# Tuning a nanobody against Clostridium FliT

The target is the flagellar protein FliT from Clostridium, or possibly one domain of it. Its binding site is a mostly helical surface that mixes charged and nonpolar side chains. The binder is a nanobody. All structures and binding effects here come from prediction, and none is measured.

Target sequence: MKLDLERDMENLRDVTCELIDKLQKNDYDALENLMDERQKLLDNLEKLHCTKERYRDAIDQFQVITFQQKLSKIMAEKKHKLREKIDDISRRKSLTKGYNKHIGASIFSKKI

Starting nanobody: QVQLVESGGGLVQAGGSLRLSCAASERIIRFLYVGWFRQAPGKEREFVAAIDVFEEDTDYADSVKGRFTISRDNNKNTISLQMNSLKPEDTAVYYCAATPDDTDPRPPEGYGHWGQGTQVTVSS

Co-folded model of the target and the binder:
């Protein structure tokens, strides 16, 4: 049975890869749901109290930094289309627009 | 447990074509590599082709380059092998395989998930 840290890191890797795949194919239909799911995983990981070594080992095991960097790169490339989706989401809350802010609000990310 | 099920095998004359398909019971986005292997009677299982999760890195055995094309459809959870210009030497049981690991995709030891195989027979 996987521990909470490793389970959440694996799920984070999987959701991040799903986002990359959808963006590569210009498929924005599931974008909001996948970003919300990813954010919930990041929030849960932030609440865990694990040793720095165990945390680092899990990040390495699931290549979290590598996939996060790839996601950030493809989001920058798709900037205009993502701005439209973020504008649609922000309409209700008057949020500041920022592609990297949405993805980078996490214990792993300074930016995407 | 992930299940992989191959289909599309059969008997074909030399020079013909076949398309193999592999259906997965779970989302294949979790597999950093998927691939095809084959095993002829009395021989070791050998690498045929592999493709990464983002369809950016493809690898083929020298014996099939230019004739076979691997693809994956992450939306449909399928892995495919288009086999053209088939030769009698291509006769084997073909297996699809998958791994979540970032390892060399050629050795079969790197794969933890395997189908049961589909027979391809190429007659002279």
């Amino acid at each position: 049975m996987k521990l909470d840290l490793e389970r959440d890191m694996e799920n984070l890797r999987d959701v991040t890869c799903e986002l990359i795949d959808k963006l590569q194919k210009n498929d924005y239909d599931a974008l909001e749901n996948l970003m919300d799911e990813r954010q919930k995983l990041l929030d849960n990981l932030e609440k865990l109290h694990c040793t720095k070594e165990r945390y680092r080992d899990a990040i390495d095991q699931f290549q979290v930094i590598t996939f996060q960097q790839k996601l950030s790169k493809i989001m920058a490339e798709k900037k205009h289309k993502l701005r439209e989706k973020i504008d649609d989401i922000s309409r209700r809350k008057s949020l500041t627009k920022g592609y990297n802010k949405h993805i980078g609000a996490s214990i792993f990310s300074k930016k995407i | 447990q992930v299940q992989l099920v191959e289909s599309g095998g059969g008997l074909v004359q030399a020079g013909g074509s076949l398309r193999l398909s592999c259906a997965a019971s779970e989302r294949i986005i979790r597999f950093l590599y998927v691939g095809w292997f084959r095993q002829a009677p009395g021989k070791e299982r050998e690498f045929v082709a592999a493709i990464d999760v983002f369809e950016e890195d493809t690898d083929y055995a020298d014996s099939v380059k230019g004739r076979f094309t691997i693809s994956r459809d992450n939306n449909k959870n399928t892995i495919s092998l288009q086999m053209n210009s088939l030769k009698p030497e291509d006769t084997a049981v073909y297996y699809c395989a998958a791994t979540p690991d970032d390892t060399d995709p050629r050795p079969p030891e790197g794969y933890g998930h395997w189908g049961q195989g589909t027979q391809v027979t190429v007659s002279s």

Numbering runs sequentially along each chain, without an antibody scheme. The target's site spans R13 to K25, along with Q63 to E77.

At the start, the binder's I29 lies against the target's C17, E18 and D21, its L32 against F67, and its F54 against C17, I20, F67 and K70. Binder residues R27, E55 and E56 form salt bridges with the target's E18, K25 and K70, respectively. Every swap is in the binder, and each variant is built from and compared with the current lead, initially the starting nanobody.

## I29L and L32R

Note on I29L with L32R: predicted binding goes down sharply. Both positions are in CDR1, where I29 rests on the target's C17, E18 and D21, and L32 on its F67. The variant has no reliable pose, so its contacts are unknown. Leucine moves the branch point at 29, and arginine brings charge to a nonpolar contact; either could be responsible. The current lead stays.

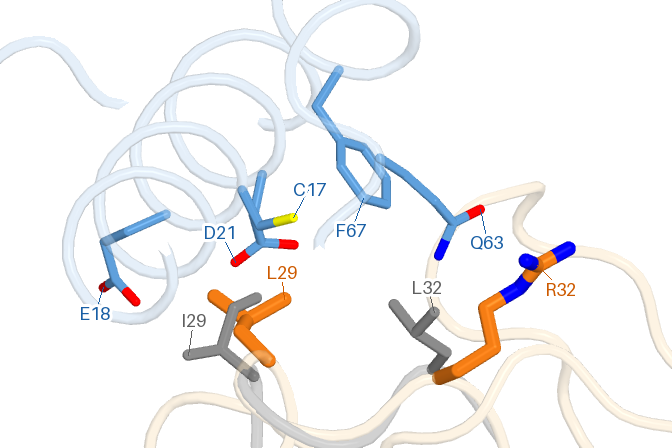
I29L and L32R are overlaid on the earlier pose near C17, E18, D21 and F67, with old side chains gray, new ones orange and target residues blue. Dashes in these pictures mark polar contacts in a single prediction; the text goes by what most predictions agree on, which may be fewer bonds.

## R30T and F54H

If the binder undergoes R30T and F54H, its complex with the target is predicted to form less readily. R30 in CDR1 only grazes the target's E10, R13 and D14, while F54 in CDR2 covers C17, I20, F67 and K70. No dependable pose emerges. Histidine is smaller and more polar than phenylalanine and may suit that largely nonpolar patch poorly. Neither swap is kept.

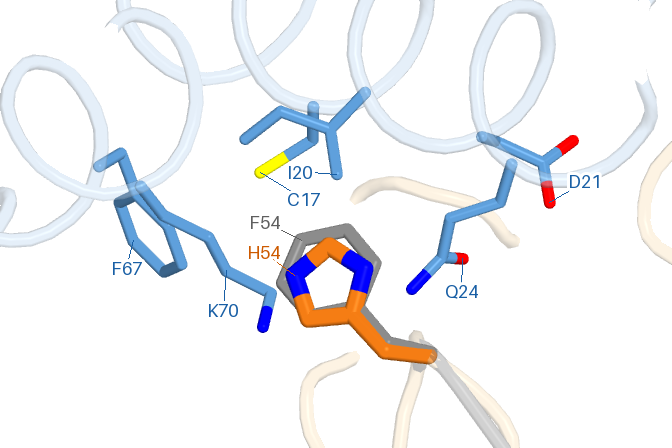
F54H is overlaid on the earlier pose beside the target's C17, I20, F67 and K70.

## I29A and F54P

I29A and F54P, within the binding region, are predicted to strongly disfavor binding. The original side chains both reach the target's C17 and cover neighboring surface. Alanine and proline offer much less bulk, and proline also constrains the backbone, which may explain why the variant cannot be placed with confidence. It is dropped.

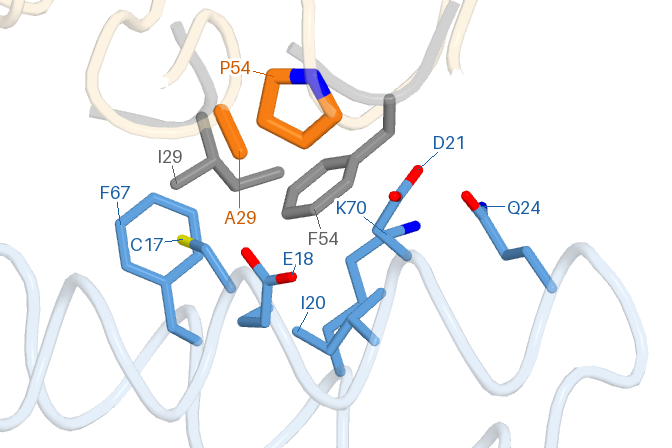
I29A and F54P are overlaid on the earlier pose near the target's C17, E18, I20 and F67.

## R27K, R30H and P100A

Note on R27K, R30H and P100A: predicted binding goes up. In CDR1, K27 keeps the salt bridge to the target's E18 without arginine's close approach to the like-charged K22. H30 turns a glancing contact into packing on the target's R13 and C17 and a hydrogen bond to D14. In CDR3, P100 only brushes the target's R13, whereas A100 sits against Q63 and F67.

The pose also shifts. The binder's L32 gains the target's T66 and K70, and F54 gains D21. Binder E55 moves away from the like-charged D21 but loses its bridge to K25, and E56 loses a hydrogen bond to Q24. No single swap can take the credit, and all three enter the current lead.

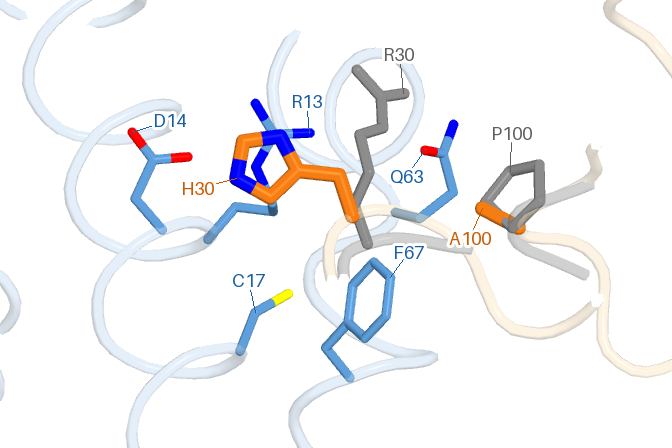
R30H and P100A are shown near the target's R13, D14, C17, Q63 and F67, with the old binder overlaid on the new pose.

## I29A and F54L

If the binder undergoes I29A and F54L, the complex is expected to form far less readily. I29 still lies on the target's C17, E18 and D21, and F54 now spans I20, D21, F67 and K70. The variant's placement is uncertain. Both replacements are nonpolar but smaller, suggesting that hydrophobic character alone is insufficient. The current lead stands.

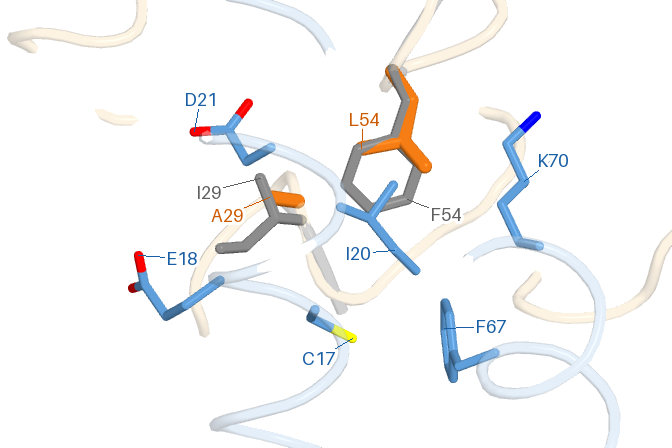
I29A and F54L are overlaid on the earlier pose beside the target's C17, I20, D21 and F67.

## I29Y and F54Y

I29Y and F54Y together strongly disfavor modelled binding. No trustworthy pose replaces their packing around the target's C17, I20 and F67. Tyrosine adds a bulky ring at 29 and a hydroxyl at 54. Since smaller residues also fare badly, a close shape match may matter at one or both positions. Both swaps are discarded.

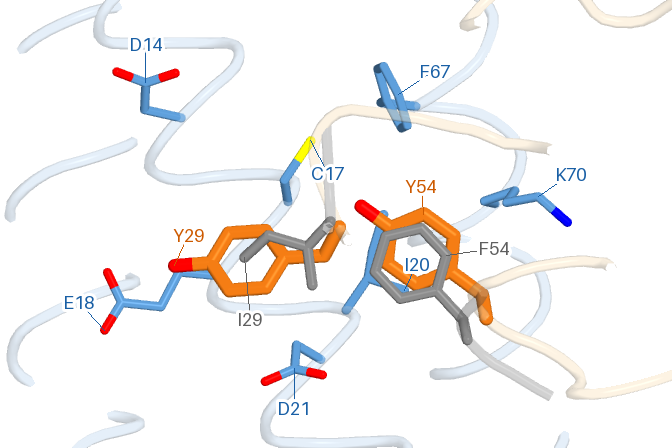
I29Y and F54Y are shown near the target's C17, E18, I20, D21 and F67.

## L32I, D52N and F54P

Note on L32I, D52N and F54P: predicted binding drops steeply. I32 retains the target's T66 and F67 but loses K70. In CDR2, N52 gives up aspartate's charge and its faint contact with K70, while P54 merely skims the patch that phenylalanine covers. The binder's A100 also loses the target's F67, and its E56 approaches the like-charged D21. Thinner packing around F67 and K70 plausibly explains the decline, and nothing is carried forward.

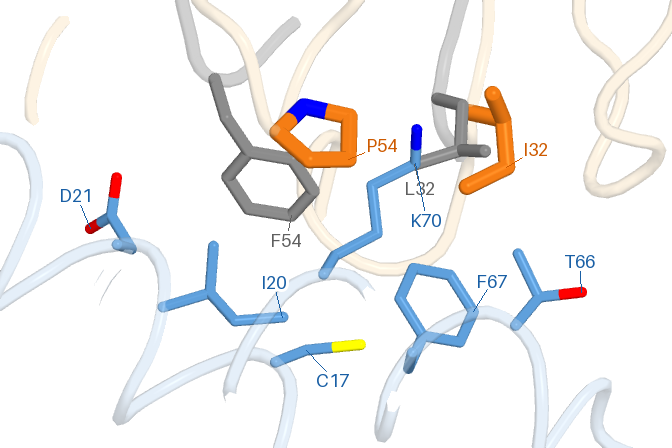
L32I and F54P are shown beside the target's I20, T66, F67 and K70.

## E26S, L32F and E55I

With E26S, L32F and E55I, the complex is predicted to form much less readily. E26 in CDR1 hardly meets the target's R13, but L32 lies against T66, F67 and K70, and E55 hydrogen-bonds to Q24 and pairs with K70. The variant yields no reliable pose. Isoleucine cannot make those polar bonds, and phenylalanine may crowd position 32. The current lead is unchanged.

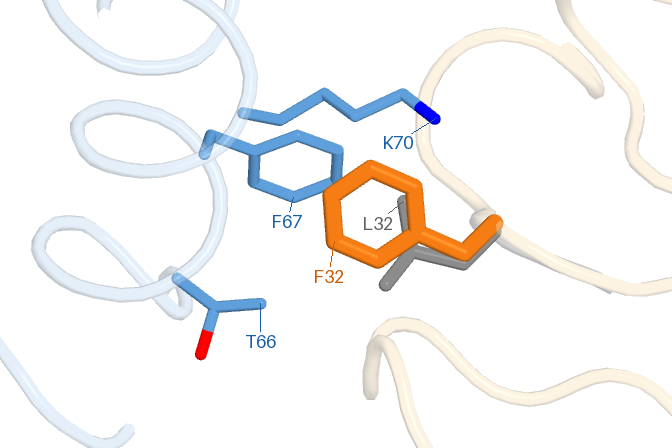
L32F is shown beside the target's T66, F67 and K70.

## F54L and A100F

F54L and A100F, both at the interface, are computed to weigh heavily against binding. L54 keeps the target's I20, D21 and F67 but loses K70. F100, despite its size, retains Q63 and loses F67. The binder's K27 and I29 both lose the target's E18, suggesting that the poorer fit spreads into CDR1. The pair is set aside.

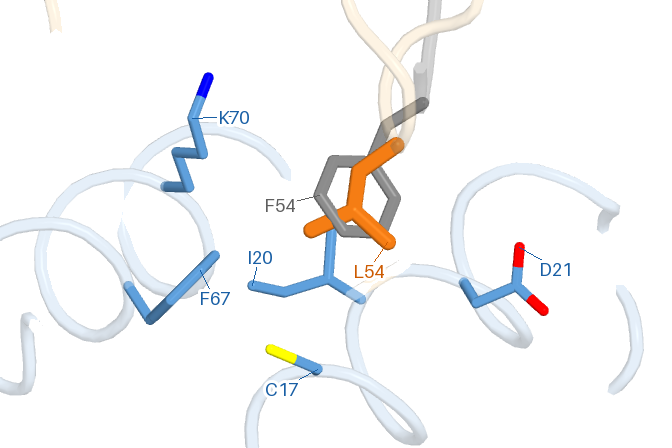
F54L is shown near the target's I20, D21, F67 and K70.

## F54W, E55D and A100T

Note on F54W, E55D and A100T: expected binding falls greatly, and the pose is unresolved. Tryptophan enlarges the ring lying on the target's I20 and F67. Aspartate keeps the charge at 55 but shortens the reach toward Q24 and K70, and threonine adds a branch beside Q63 and F67. Any of these could upset the fit, and none is retained.

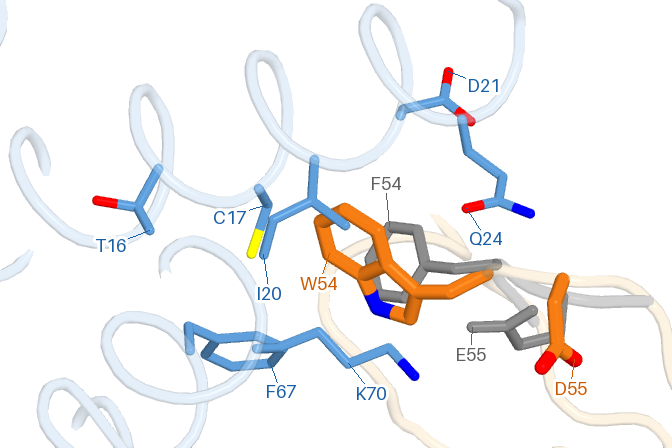
F54W and E55D are overlaid on the earlier pose near the target's I20, Q24, F67 and K70.

## E26K, K27P and F54L

If the binder undergoes E26K, K27P and F54L, the modelled complex forms far less readily. K26 reverses a charge near the target's R13, P27 cannot bridge to E18, and L54 lacks the ring that spans I20 to K70. Without a credible pose, these remain possible causes only. The current lead holds.

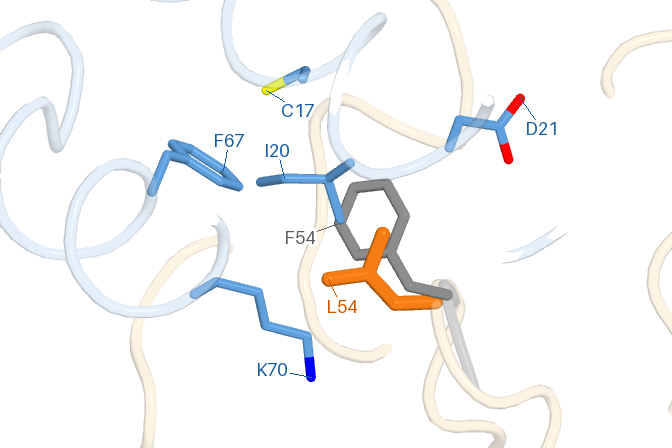
F54L is overlaid on the earlier pose among the target's I20, D21, F67 and K70.

## H30W and F54L

H30W with F54L is predicted to strongly disfavor binding, and gives no dependable pose. H30 fits against the target's R13 and C17 while bonding to D14, an arrangement the larger tryptophan may not reproduce. F54L recurs in poorly performing variants, however, so position 30 cannot be blamed separately. Both swaps are left behind.

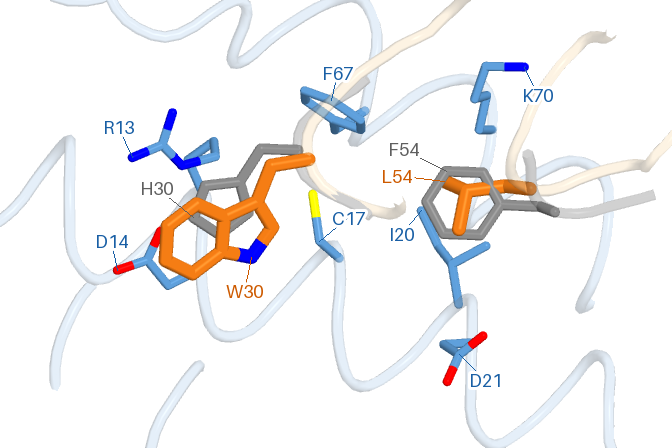
H30W and F54L are shown near the target's R13, D14, C17, I20 and F67.

## D101A and P107L

Note on D101A with P107L: predicted binding rises. Neither CDR3 position touches the target steadily, before or after, so contacts do not explain the gain. Removing a charge and a proline might change how the loop settles. Both swaps join the current lead.

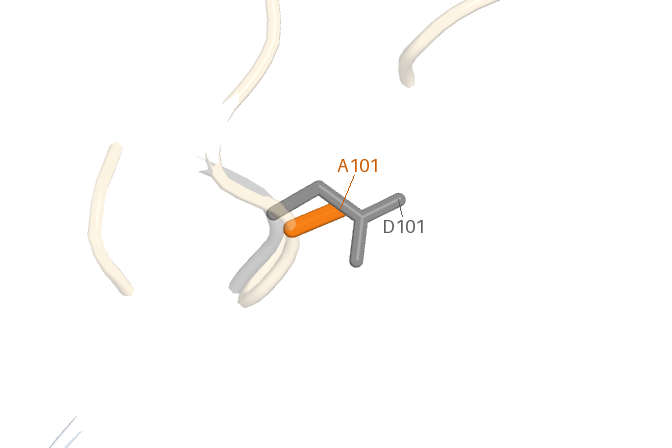
D101A is shown with no target residue close enough to draw.

## D52E and G112D

If the binder undergoes D52E and G112D, the complex is expected to form more readily. D52 scarcely reaches the target's K70, but glutamate, one carbon longer, forms a salt bridge with it. The binder's E55 also gains packing on K70, while L32 loses the target's F67. Position 112 in CDR3 makes no lasting target contact in either form. The new bridge is a plausible cause, though it is not tested alone, and both swaps are carried forward.

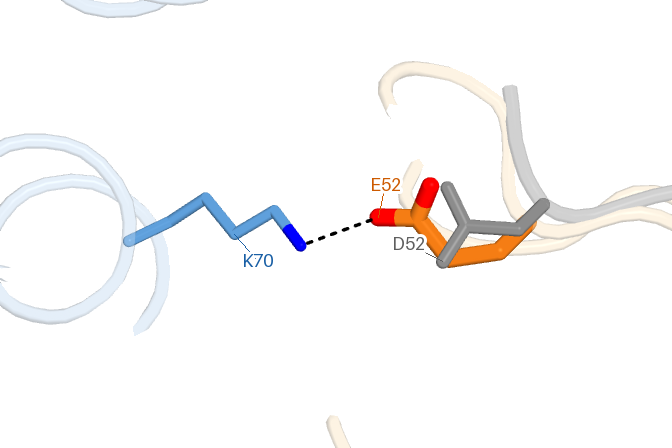
D52E is shown beside the target's K70.

## F54L and D102W

F54L and D102W strongly disfavor binding in the prediction. D102 in CDR3 only brushes the target's T66, whereas F54 covers I20, D21, F67 and K70. The variant has no convincing pose. Losing the phenyl ring is again a likely cause, although the bulky tryptophan may contribute. The current lead remains.

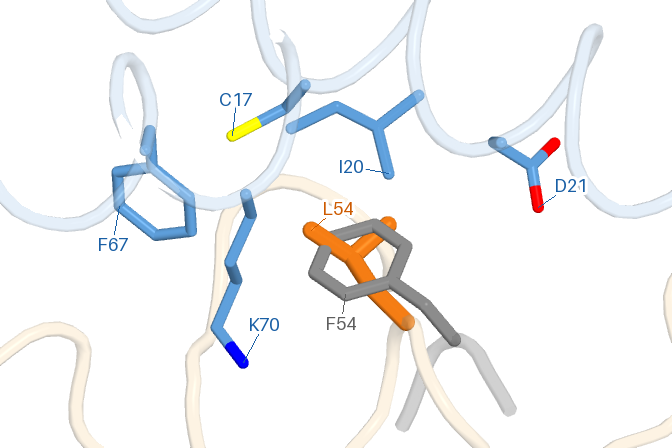
F54L is shown against the target's I20, D21, F67 and K70.

## T99V and P105V

Note on T99V with P105V: computed binding improves. Neither CDR3 position has a steady target contact, with the old residues or the new. However, the neighboring A100 gains a backbone hydrogen bond to the target's T66, and H30 packs on C17 again, a contact that has lapsed along the way. The valines may help indirectly by adjusting the loop. Both pass into the current lead.

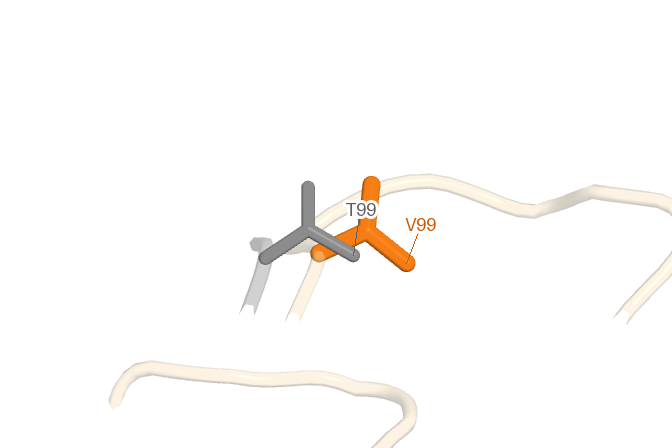
T99V is shown with no target residue within drawing range.

## E26R and E55G

With E26R and E55G, the complex is predicted to form much less readily, and its pose is uncertain. R26 puts a positive charge near the target's R13. Glycine removes E55's packing on Q24 and its salt bridge to K70, and relief from the nearby like charge of E77 apparently does not offset the combined changes. Neither swap is kept.

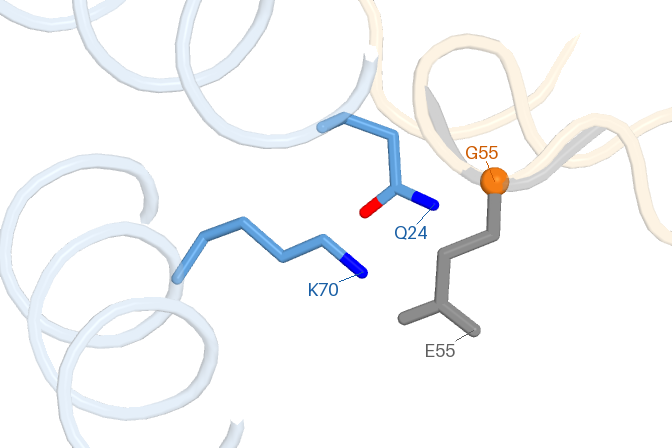
E55G is overlaid on the earlier pose near the target's Q24 and K70.

## The resulting design

The best design overall carries R27K, R30H, D52E, T99V, P100A, D101A, P105V, P107L and G112D. Its predicted binding is far better than that of the starting nanobody, and its interface is modelled with confidence.

Final sequence: QVQLVESGGGLVQAGGSLRLSCAASEKIIHFLYVGWFRQAPGKEREFVAAIEVFEEDTDYADSVKGRFTISRDNNKNTISLQMNSLKPEDTAVYYCAAVAADTDVRLPEGYDHWGQGTQVTVSS

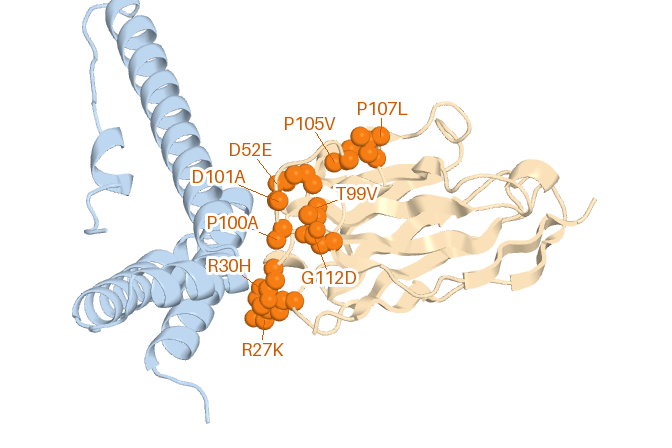
The whole final complex is shown with the target pale blue, the binder pale orange and side chains that differ from the start as orange spheres.

## What this target wants from a binder

The predictions favor phenylalanine at binder position 54, lying across the target's I20, D21, F67 and K70. They also favor isoleucine at 29 against C17, E18 and D21, leucine at 32 against K70, and a small alanine at 100 against Q63 and F67, with its backbone bonded to T66.

Around that core, they favor polar side chains with the right reach. The binder's K27 pairs with the target's E18, H30 bonds to D14, and glutamates at 52 and 55 meet K70. Framework residue R72 bridges to the target's D21, although it sits near the like-charged K25. CDR3 changes away from the contact surface can also improve predicted binding.

The predictions argue against replacing F54, I29 or L32, shortening or neutralizing E55, and enlarging A100. Every such variant carries other swaps too, so these warnings rest on recurring patterns, most clearly at position 54.